# Designing a minibinder against a ubiquinol-cytochrome c chaperone domain

This site poses a mixed chemical problem: nonpolar patches on its helices are interspersed with arginines, aspartates and serines, so a binder must cover greasy surface while leaving polar groups with partners or water. The target is a ubiquinol-cytochrome c chaperone domain-containing protein from Alphaproteobacteria, and the binder has 68 residues in two helices. All structures and binding outcomes here are computed predictions, not assay results.

Target sequence: MFERFRRGRKNRDVIDQLYAGVVERARQPRFFLAGGLPDTVMGRFDSLSIEMFLFLHRCRQDSALSPLAQDLVDRFMTDLDHSIREIGIGYMAVPKRMRKLAGLFYQRVRAFSKPVEQADRNSLEAAVASELFPEGGMPEGASDFWADHILAASAAYARIPDAVILAGEPVVIESRQS

Starting binder: MSEEELEELYESVLKLQALLIFMSFNGVHYASKSSSSSSEDKKKIERIIEELEEIINELWDIIEEEMQ

In silico complex, binder last:
């Protein structure tokens, strides 16, 4: 009991540190340039959802990381709720907005999981187009940019030891030259 | 429903939604990865995830109706 209680407090500090890293990686300017995302609340949610997916995909490699992954999803949902309330939409509109964002994240996790696991670039490019640019208007090269990023980041994450993640140490994802 | 009760329901549904995301991502993956698992176990997990999704959507519907 005492060990589990003490571990719970350390896990929250670790989760906050890991989540801050995910947010920092989601803010890379290239996502809003070559990546074609608008620099809006929705565009920032889009990049954040991709970086969250990549981290969760890494955690899936080892069931020892499953409690941490669940806590990270909880932290992400809490951050989305706070962000929605901070942008000043009416109290009555918060649940509907949150339902939409949570649903989009759920949908994206499902859409990207198999293509990334199989390294199926064509399927991944199609998923990027449908998930990030559902209204059309995808800039030329954007699906290629995201497929390159997602596959390269997934490979880089795979090389990070469990111990680094469990300790909340900064996760370094090598940038791809292109 | 009171505002406080509605907020509590909303917070509970957010936790259920997070759980659904986790189960969909990890539960199906682990069932698919097991070389000794039956296809029956994978189908059961997929069905349970669908049922949970439906329940969560009904709860979201209740929340949205109360907010009108």
């Amino acid at each position: 009991m005492f060990e589990r209680f003490r571990r719970g407090r350390k896990n929250r500090d670790v989760i906050d540190q890991l989540y801050a890293g995910v947010v920092e990686r989601a803010r890379q300017p290239r996502f809003f340039l070559a990546g074609g995302l608008p620099d809006t609340v929705m565009g920032r949610f889009d990049s954040l959802s991709i970086e969250m997916f990549l981290f969760l995909h890494r955690c899936r490699q080892d069931s020892a990381l499953s409690p941490l992954a669940q806590d990270l999803v909880d932290r992400f949902m809490t951050d989305l709720d706070h962000s929605i309330r901070e942008i000043g939409i009416g109290y009555m509109a918060v649940p509907k907005r949150m339902r939409k964002l949570a649903g989009l994240f759920y949908q994206r996790v499902r859409a990207f999981s198999k293509p990334v696991e199989q390294a199926d670039r064509n399927s991944l490019e199609a998923a990027v187009a449908s998930e990030l640019f559902p209204e059309g208007g995808m800039p030329e090269g954007a699906s290629d940019f995201w497929a390159d990023h997602i596959l390269a980041a997934s490979a880089a994450y795979a090389r990070i030891p469990d111990a680094v993640i469990l300790a909340g140490e900064p996760v370094v994802i090598e940038s791809r030259q292109s | 429903m009171s505002e406080e009760e509605l907020e509590e329901l909303y917070e509970s549904v957010l936790k259920l939604q997070a759980l659904l995301i986790f189960m969909s991502f990890n539960g199906v993956h682990y069932a698919s990865k097991s070389s000794s698992s039956s296809s029956e176990d994978k189908k059961k997990i997929e069905r349970i995830i669908e049922e949970l999704e439906e329940i969560i959507n009904e709860l979201w519907d209740i929340i949205e109706e109360e907010m009108q």

Each variant is built from and compared with the current lead, initially the starting binder. Residues belong to the binder unless identified as the target's.

## The central face and the end of helix 2

I21L+F22L+E64K is strongly disfavored by the calculation. L21 keeps the isoleucine's contacts with target F105 and Y106, while L22 leaves target S66 for L56, A69 and V73. K64 loses the glutamate's salt bridge to target R99 and its contact with target K96. A positive charge probably suits that basic patch poorly, though its effect is not isolated.

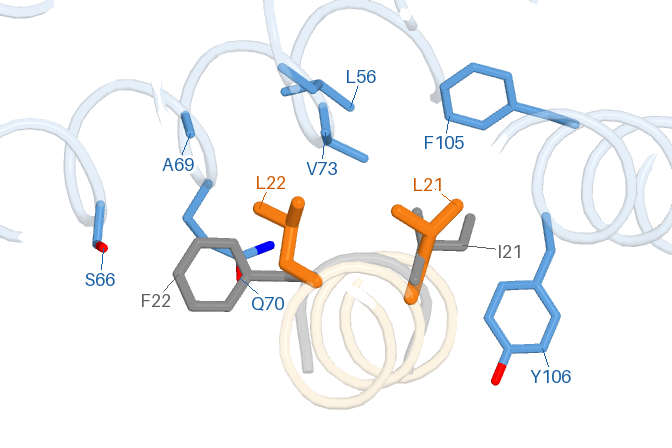
I21L and F22L near target L56, Q70, F105 and Y106, with old side chains gray, new ones orange and target residues blue. Here and below, any dashes link polar atoms that lie close in one sampled model; the text counts only contacts that most of the models share.

L20V+F25Y+E64F leaves predicted affinity about the same. The shorter V20 no longer holds against target Y106, but Y25 keeps the phenylalanine's packing and adds a hydrogen bond to target H57. F64 trades the salt bridge for packing along target P95, K96 and R99. Gains and losses may cancel.

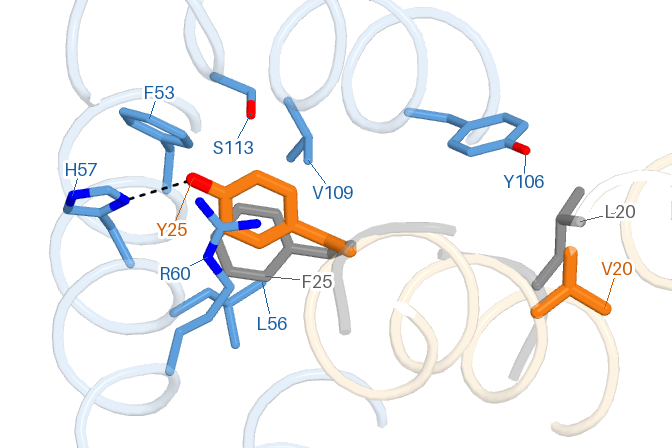
F25Y and L20V with target F53, H57, R60, Y106 and V109.

I63Y+M67L is predicted to bind worse. Y63 rests on target P95 as isoleucine does, but L67 reaches only target M92, whereas methionine also spans target Y91 and P95. The salt bridge from E7 to target R85 disappears too. A long, flexible side chain may fit this edge better.

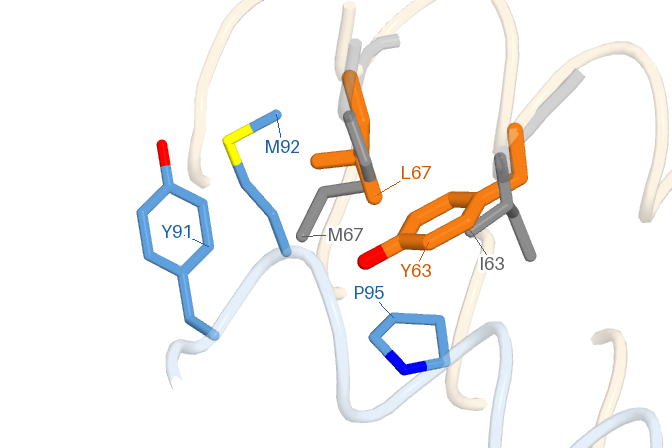
M67L and I63Y beside target Y91, M92 and P95.

## The two ends of helix 1

With E7G+Y10F+W60Q, predicted affinity is much lower. No reliable pose emerges, so only the old contacts offer clues. The substitutions remove the carboxylate paired with target R85, the hydroxyl bonded to target D81 and the indole covering target P95 and R99. Any of these could matter.

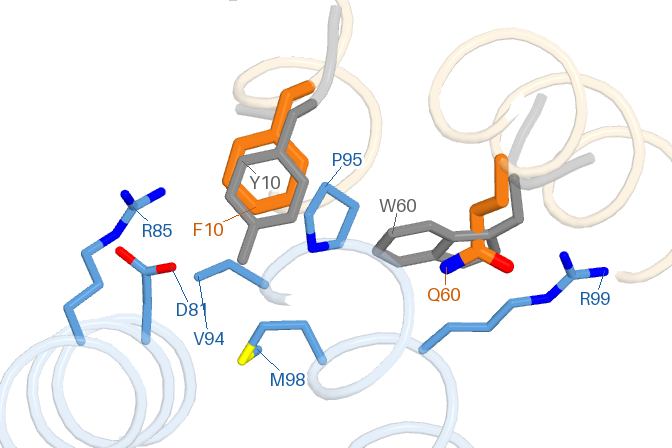
Y10F and W60Q with target D81, P95, M98 and R99.

Y10R+F22Y is a far poorer predicted binder. R10 forms a salt bridge with target D81, but gives up the ring's packing on target P95 and M98 and approaches the like charge of target R85. Y22 hydrogen-bonds to target S66, while Y30 loses its own bond there. The new polar contacts apparently fail to cover these costs.

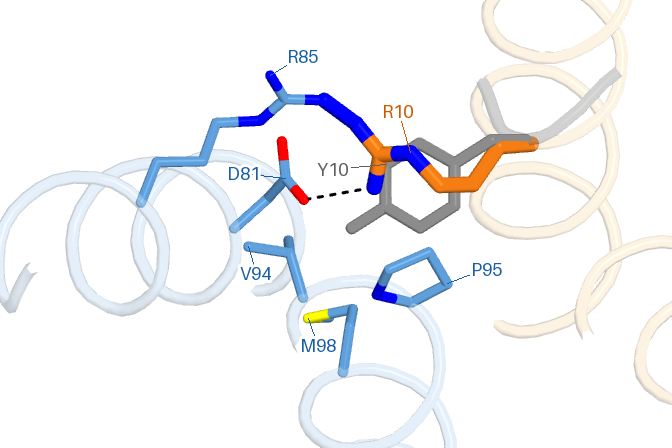
Y10R among target D81, R85, P95 and M98.

F25E+H29Y is favored by the calculation. F25 lies in a partly nonpolar pocket bordered by target H57, R60 and S113. Glutamate loses contact with target F53 but engages that border, forming a salt bridge to the arginine and hydrogen bonds to the histidine and serine. Y29 lies against target R60 as H29 does. The polar network is a plausible source of the gain, although neither substitution is tested alone. Both enter the current lead.

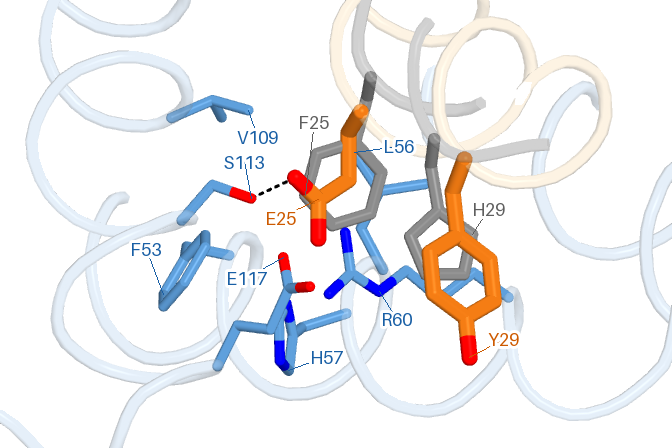
F25E and H29Y with target F53, H57, R60 and S113.

## The polar rim and outlying positions

The calculation strongly disfavors L19R+Y30R+E46I, and gives no dependable pose. In the current lead, Y30 hydrogen-bonds to target S66 and the backbone of target C59, and leans on target R60. Neither L19 nor E46 makes steady contact. Repulsion between R30 and that target arginine is one possibility.

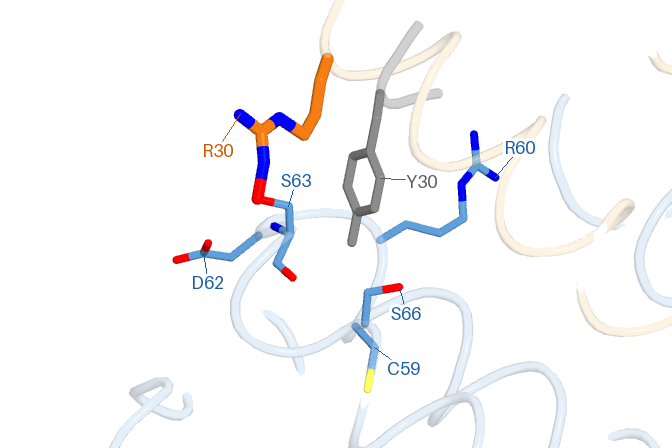
Y30R near target C59, R60, S63 and S66.

E3V+E25Q+E53D is predicted to bind much worse, with its placement uncertain. Glutamine lacks the charge that pairs E25 with target R60, and aspartate may be too short to keep the hydrogen bond from E53 to target Y106. E3 only grazes target Y91, making it a less obvious contributor.

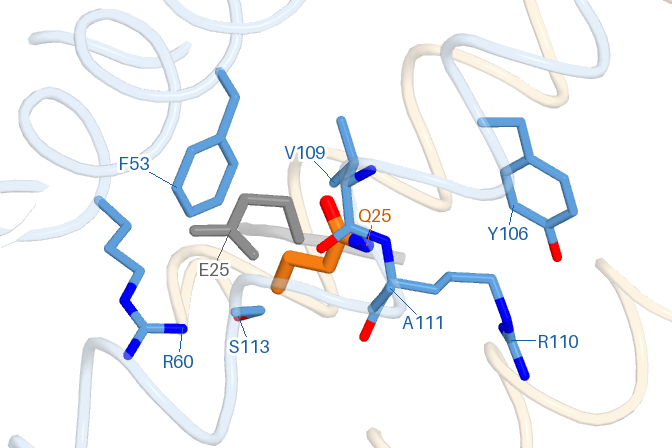
E25Q, overlaid on the earlier design's pose, with target R60, V109 and S113.

Predicted affinity is far lower for E7W+N26D+E64Y, which also lacks a trustworthy pose. The glutamates paired with target R85 and R99 are both gone. Aspartate also cannot donate the hydrogen bond that N26 makes to the backbone of target L56, so both ends of the interface may suffer.

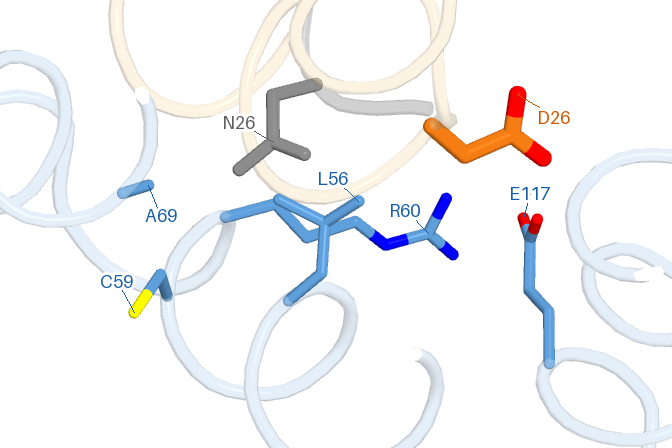
N26D, overlaid on the earlier design's pose, with target L56, C59 and R60.

L19R+K42E is a much poorer predicted binder. Neither original residue touches the target consistently, and the variant cannot be placed with confidence. The contacts do not explain this result.

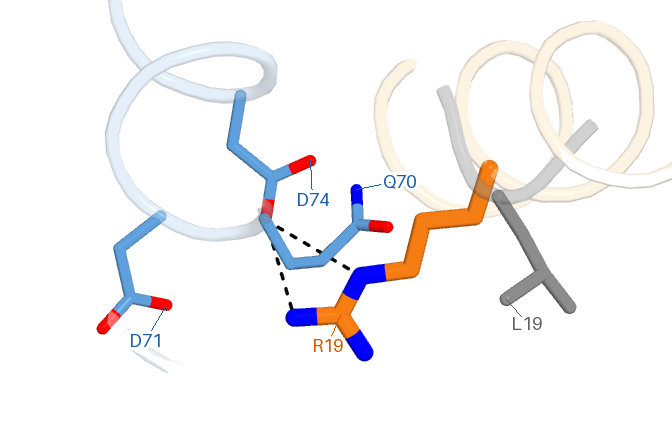
L19R with target Q70, D71 and D74.

## The nonpolar patches and their helix 2 flank

L14I+N26F+K42E is predicted to bind better. I14 keeps the leucine's contact with target M98 and adds target M77, which I21 now reaches too. F26 exchanges a backbone hydrogen bond for broader packing across target L56, C59, R60 and A69, while E42 only brushes target K114. Fuller coverage of nonpolar surface may explain the gain. All three substitutions pass into the current lead.

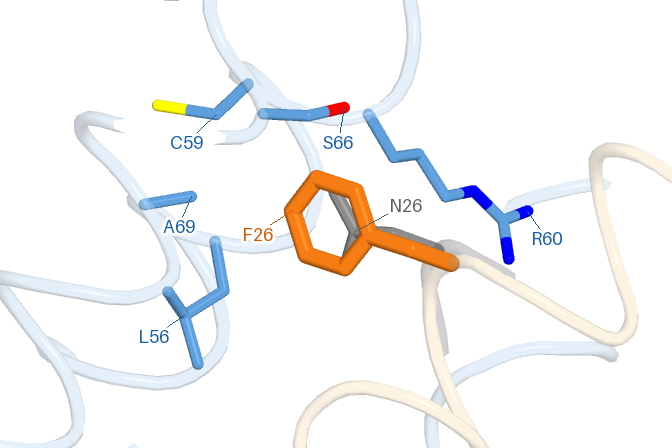
N26F among target L56, C59, R60 and A69.

L19R+E53S makes little difference to predicted affinity. R19 skims target Q70 and D74. S53 loses the hydrogen bond to target Y106 but stays against the ring, now joined by I49. This variant contains both R19 and E42, so the pair's earlier penalty appears to depend on the surrounding sequence.

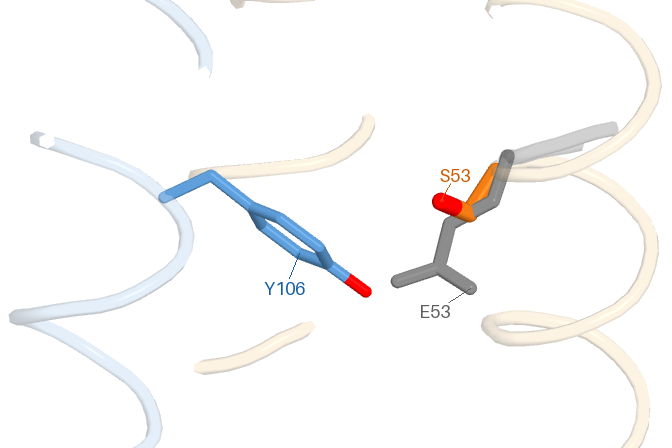
E53S beside target Y106.

L20D+D61S+E64Q is disfavored by the calculation. The salt bridges from D61 and E64 to target R99 become neutral hydrogen bonds. D20 sets a carboxylate against target Y106 in place of leucine, and E53 loses its bond to that tyrosine. Weaker charge pairing and a less suitable neighbor for the ring could both contribute.

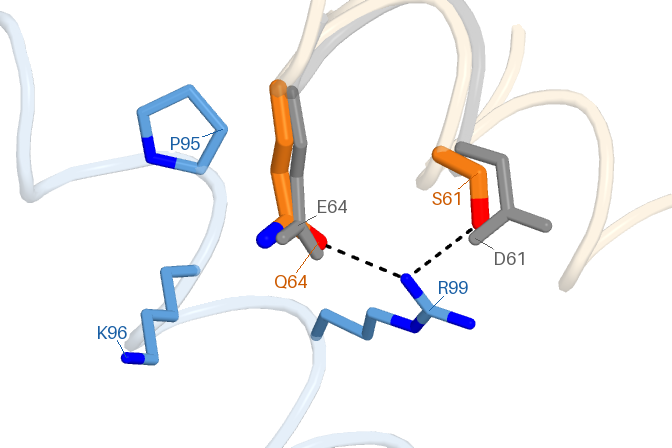
E64Q and D61S with target P95, K96 and R99.

## The surface around target L56 and R60

For Y10F+E25K, predicted affinity is much lower. F10 preserves the ring's packing but cannot hydrogen-bond to target D81. K25 loses the glutamate's bonds to target H57, R60 and S113 and scarcely meets the arginine. Charge reversal is a likely cause, though the missing hydroxyl may share responsibility.

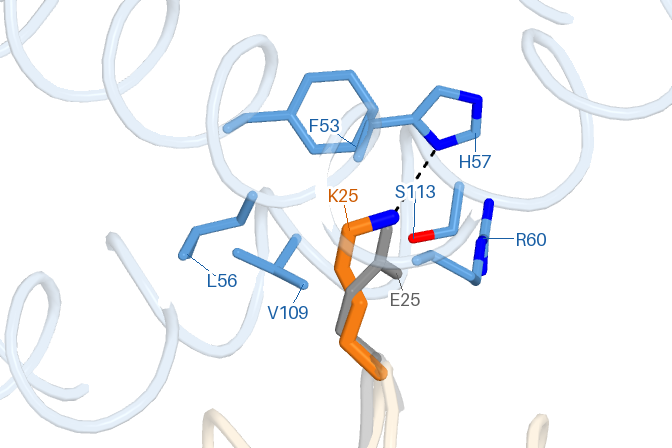
E25K with target H57, R60, V109 and S113.

Q17F+F26Q is a poorer predicted binder. F17 extends the glutamine's contacts to target G103 and Y106, while S24 loses touch with target Y106 and R110. Q26 bonds to the backbone of target L56 but surrenders most of the ring's packing. Either that loss or the added bulk at position 17 could be responsible.

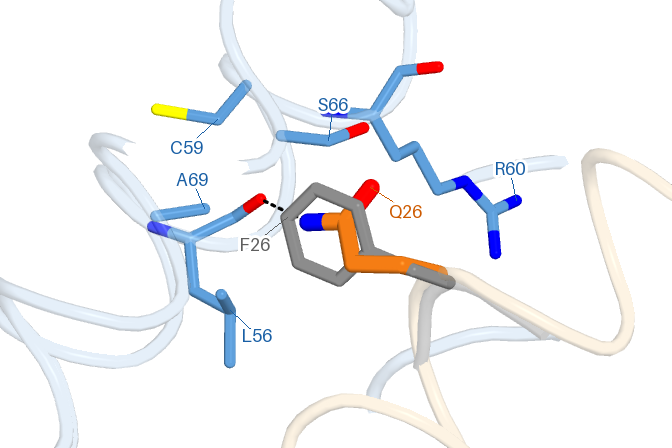
F26Q near target L56, C59, R60 and A69.

Q17M+F26N+Y30Q is predicted to bind about as well as the current lead. M17 shifts from target M77 toward Y106, and Q30 bonds to the backbone of target R60 instead of to target S66. N26 retains only the contact with target R60, suggesting that a ring at position 26 is dispensable in some combinations.

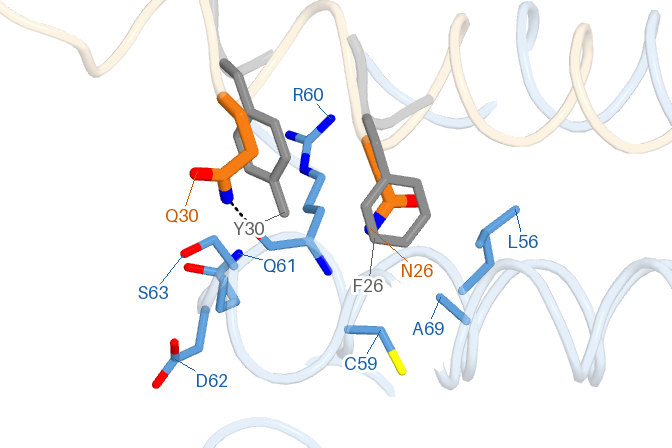
F26N and Y30Q with target L56, R60, S63 and A69.

S24G+F26I+S39K is neither favored nor disfavored by the calculation. G24 keeps only a trace of the serine's contact with target Y106 and R110. I26 still covers target L56 and R60, though less surface than phenylalanine, and position 39 remains without a steady partner. F22 now reaches target A69, which may compensate.

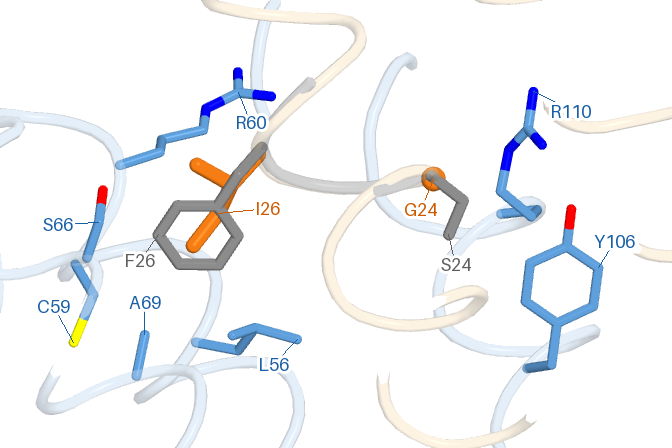
F26I and S24G with target L56, R60, Y106 and R110.

## The whole interface

The best design overall carries L14I+F25E+N26F+H29Y+K42E. It is predicted to bind far better than the starting binder, and its interface is modelled with confidence.

Final binder: MSEEELEELYESVIKLQALLIFMSEFGVYYASKSSSSSSEDEKKIERIIEELEEIINELWDIIEEEMQ

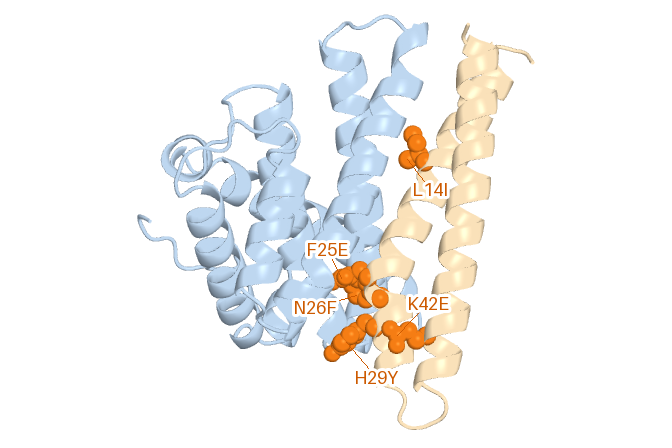
The final complex, with the target pale blue, the binder pale orange and side chains that differ from the start as orange spheres.

The predictions favor a nonpolar stripe along helix 1, with acidic side chains placed to meet the target's arginines. I14 and I21 cover target M77, M98, F105 and Y106, while Y10 supplies both a ring for packing and a hydroxyl for target D81. At position 25, the favored designs use glutamate to engage target H57, R60 and S113, with Y29 and Y30 nearby. Phenylalanine suits position 26, although isoleucine and asparagine are tolerated in combination. On helix 2, W60 and M67 cover the surface around target P95. E7 pairs with target R85, E46 with target R110, and D61 and E64 with target R99.

The calculation disfavors variants that put positive charge at positions 10, 25, 30 or 64, remove several salt bridges together, or lose packing around target P95. Because every variant combines substitutions, these preferences are inferred from patterns and remain uncertain for any single residue.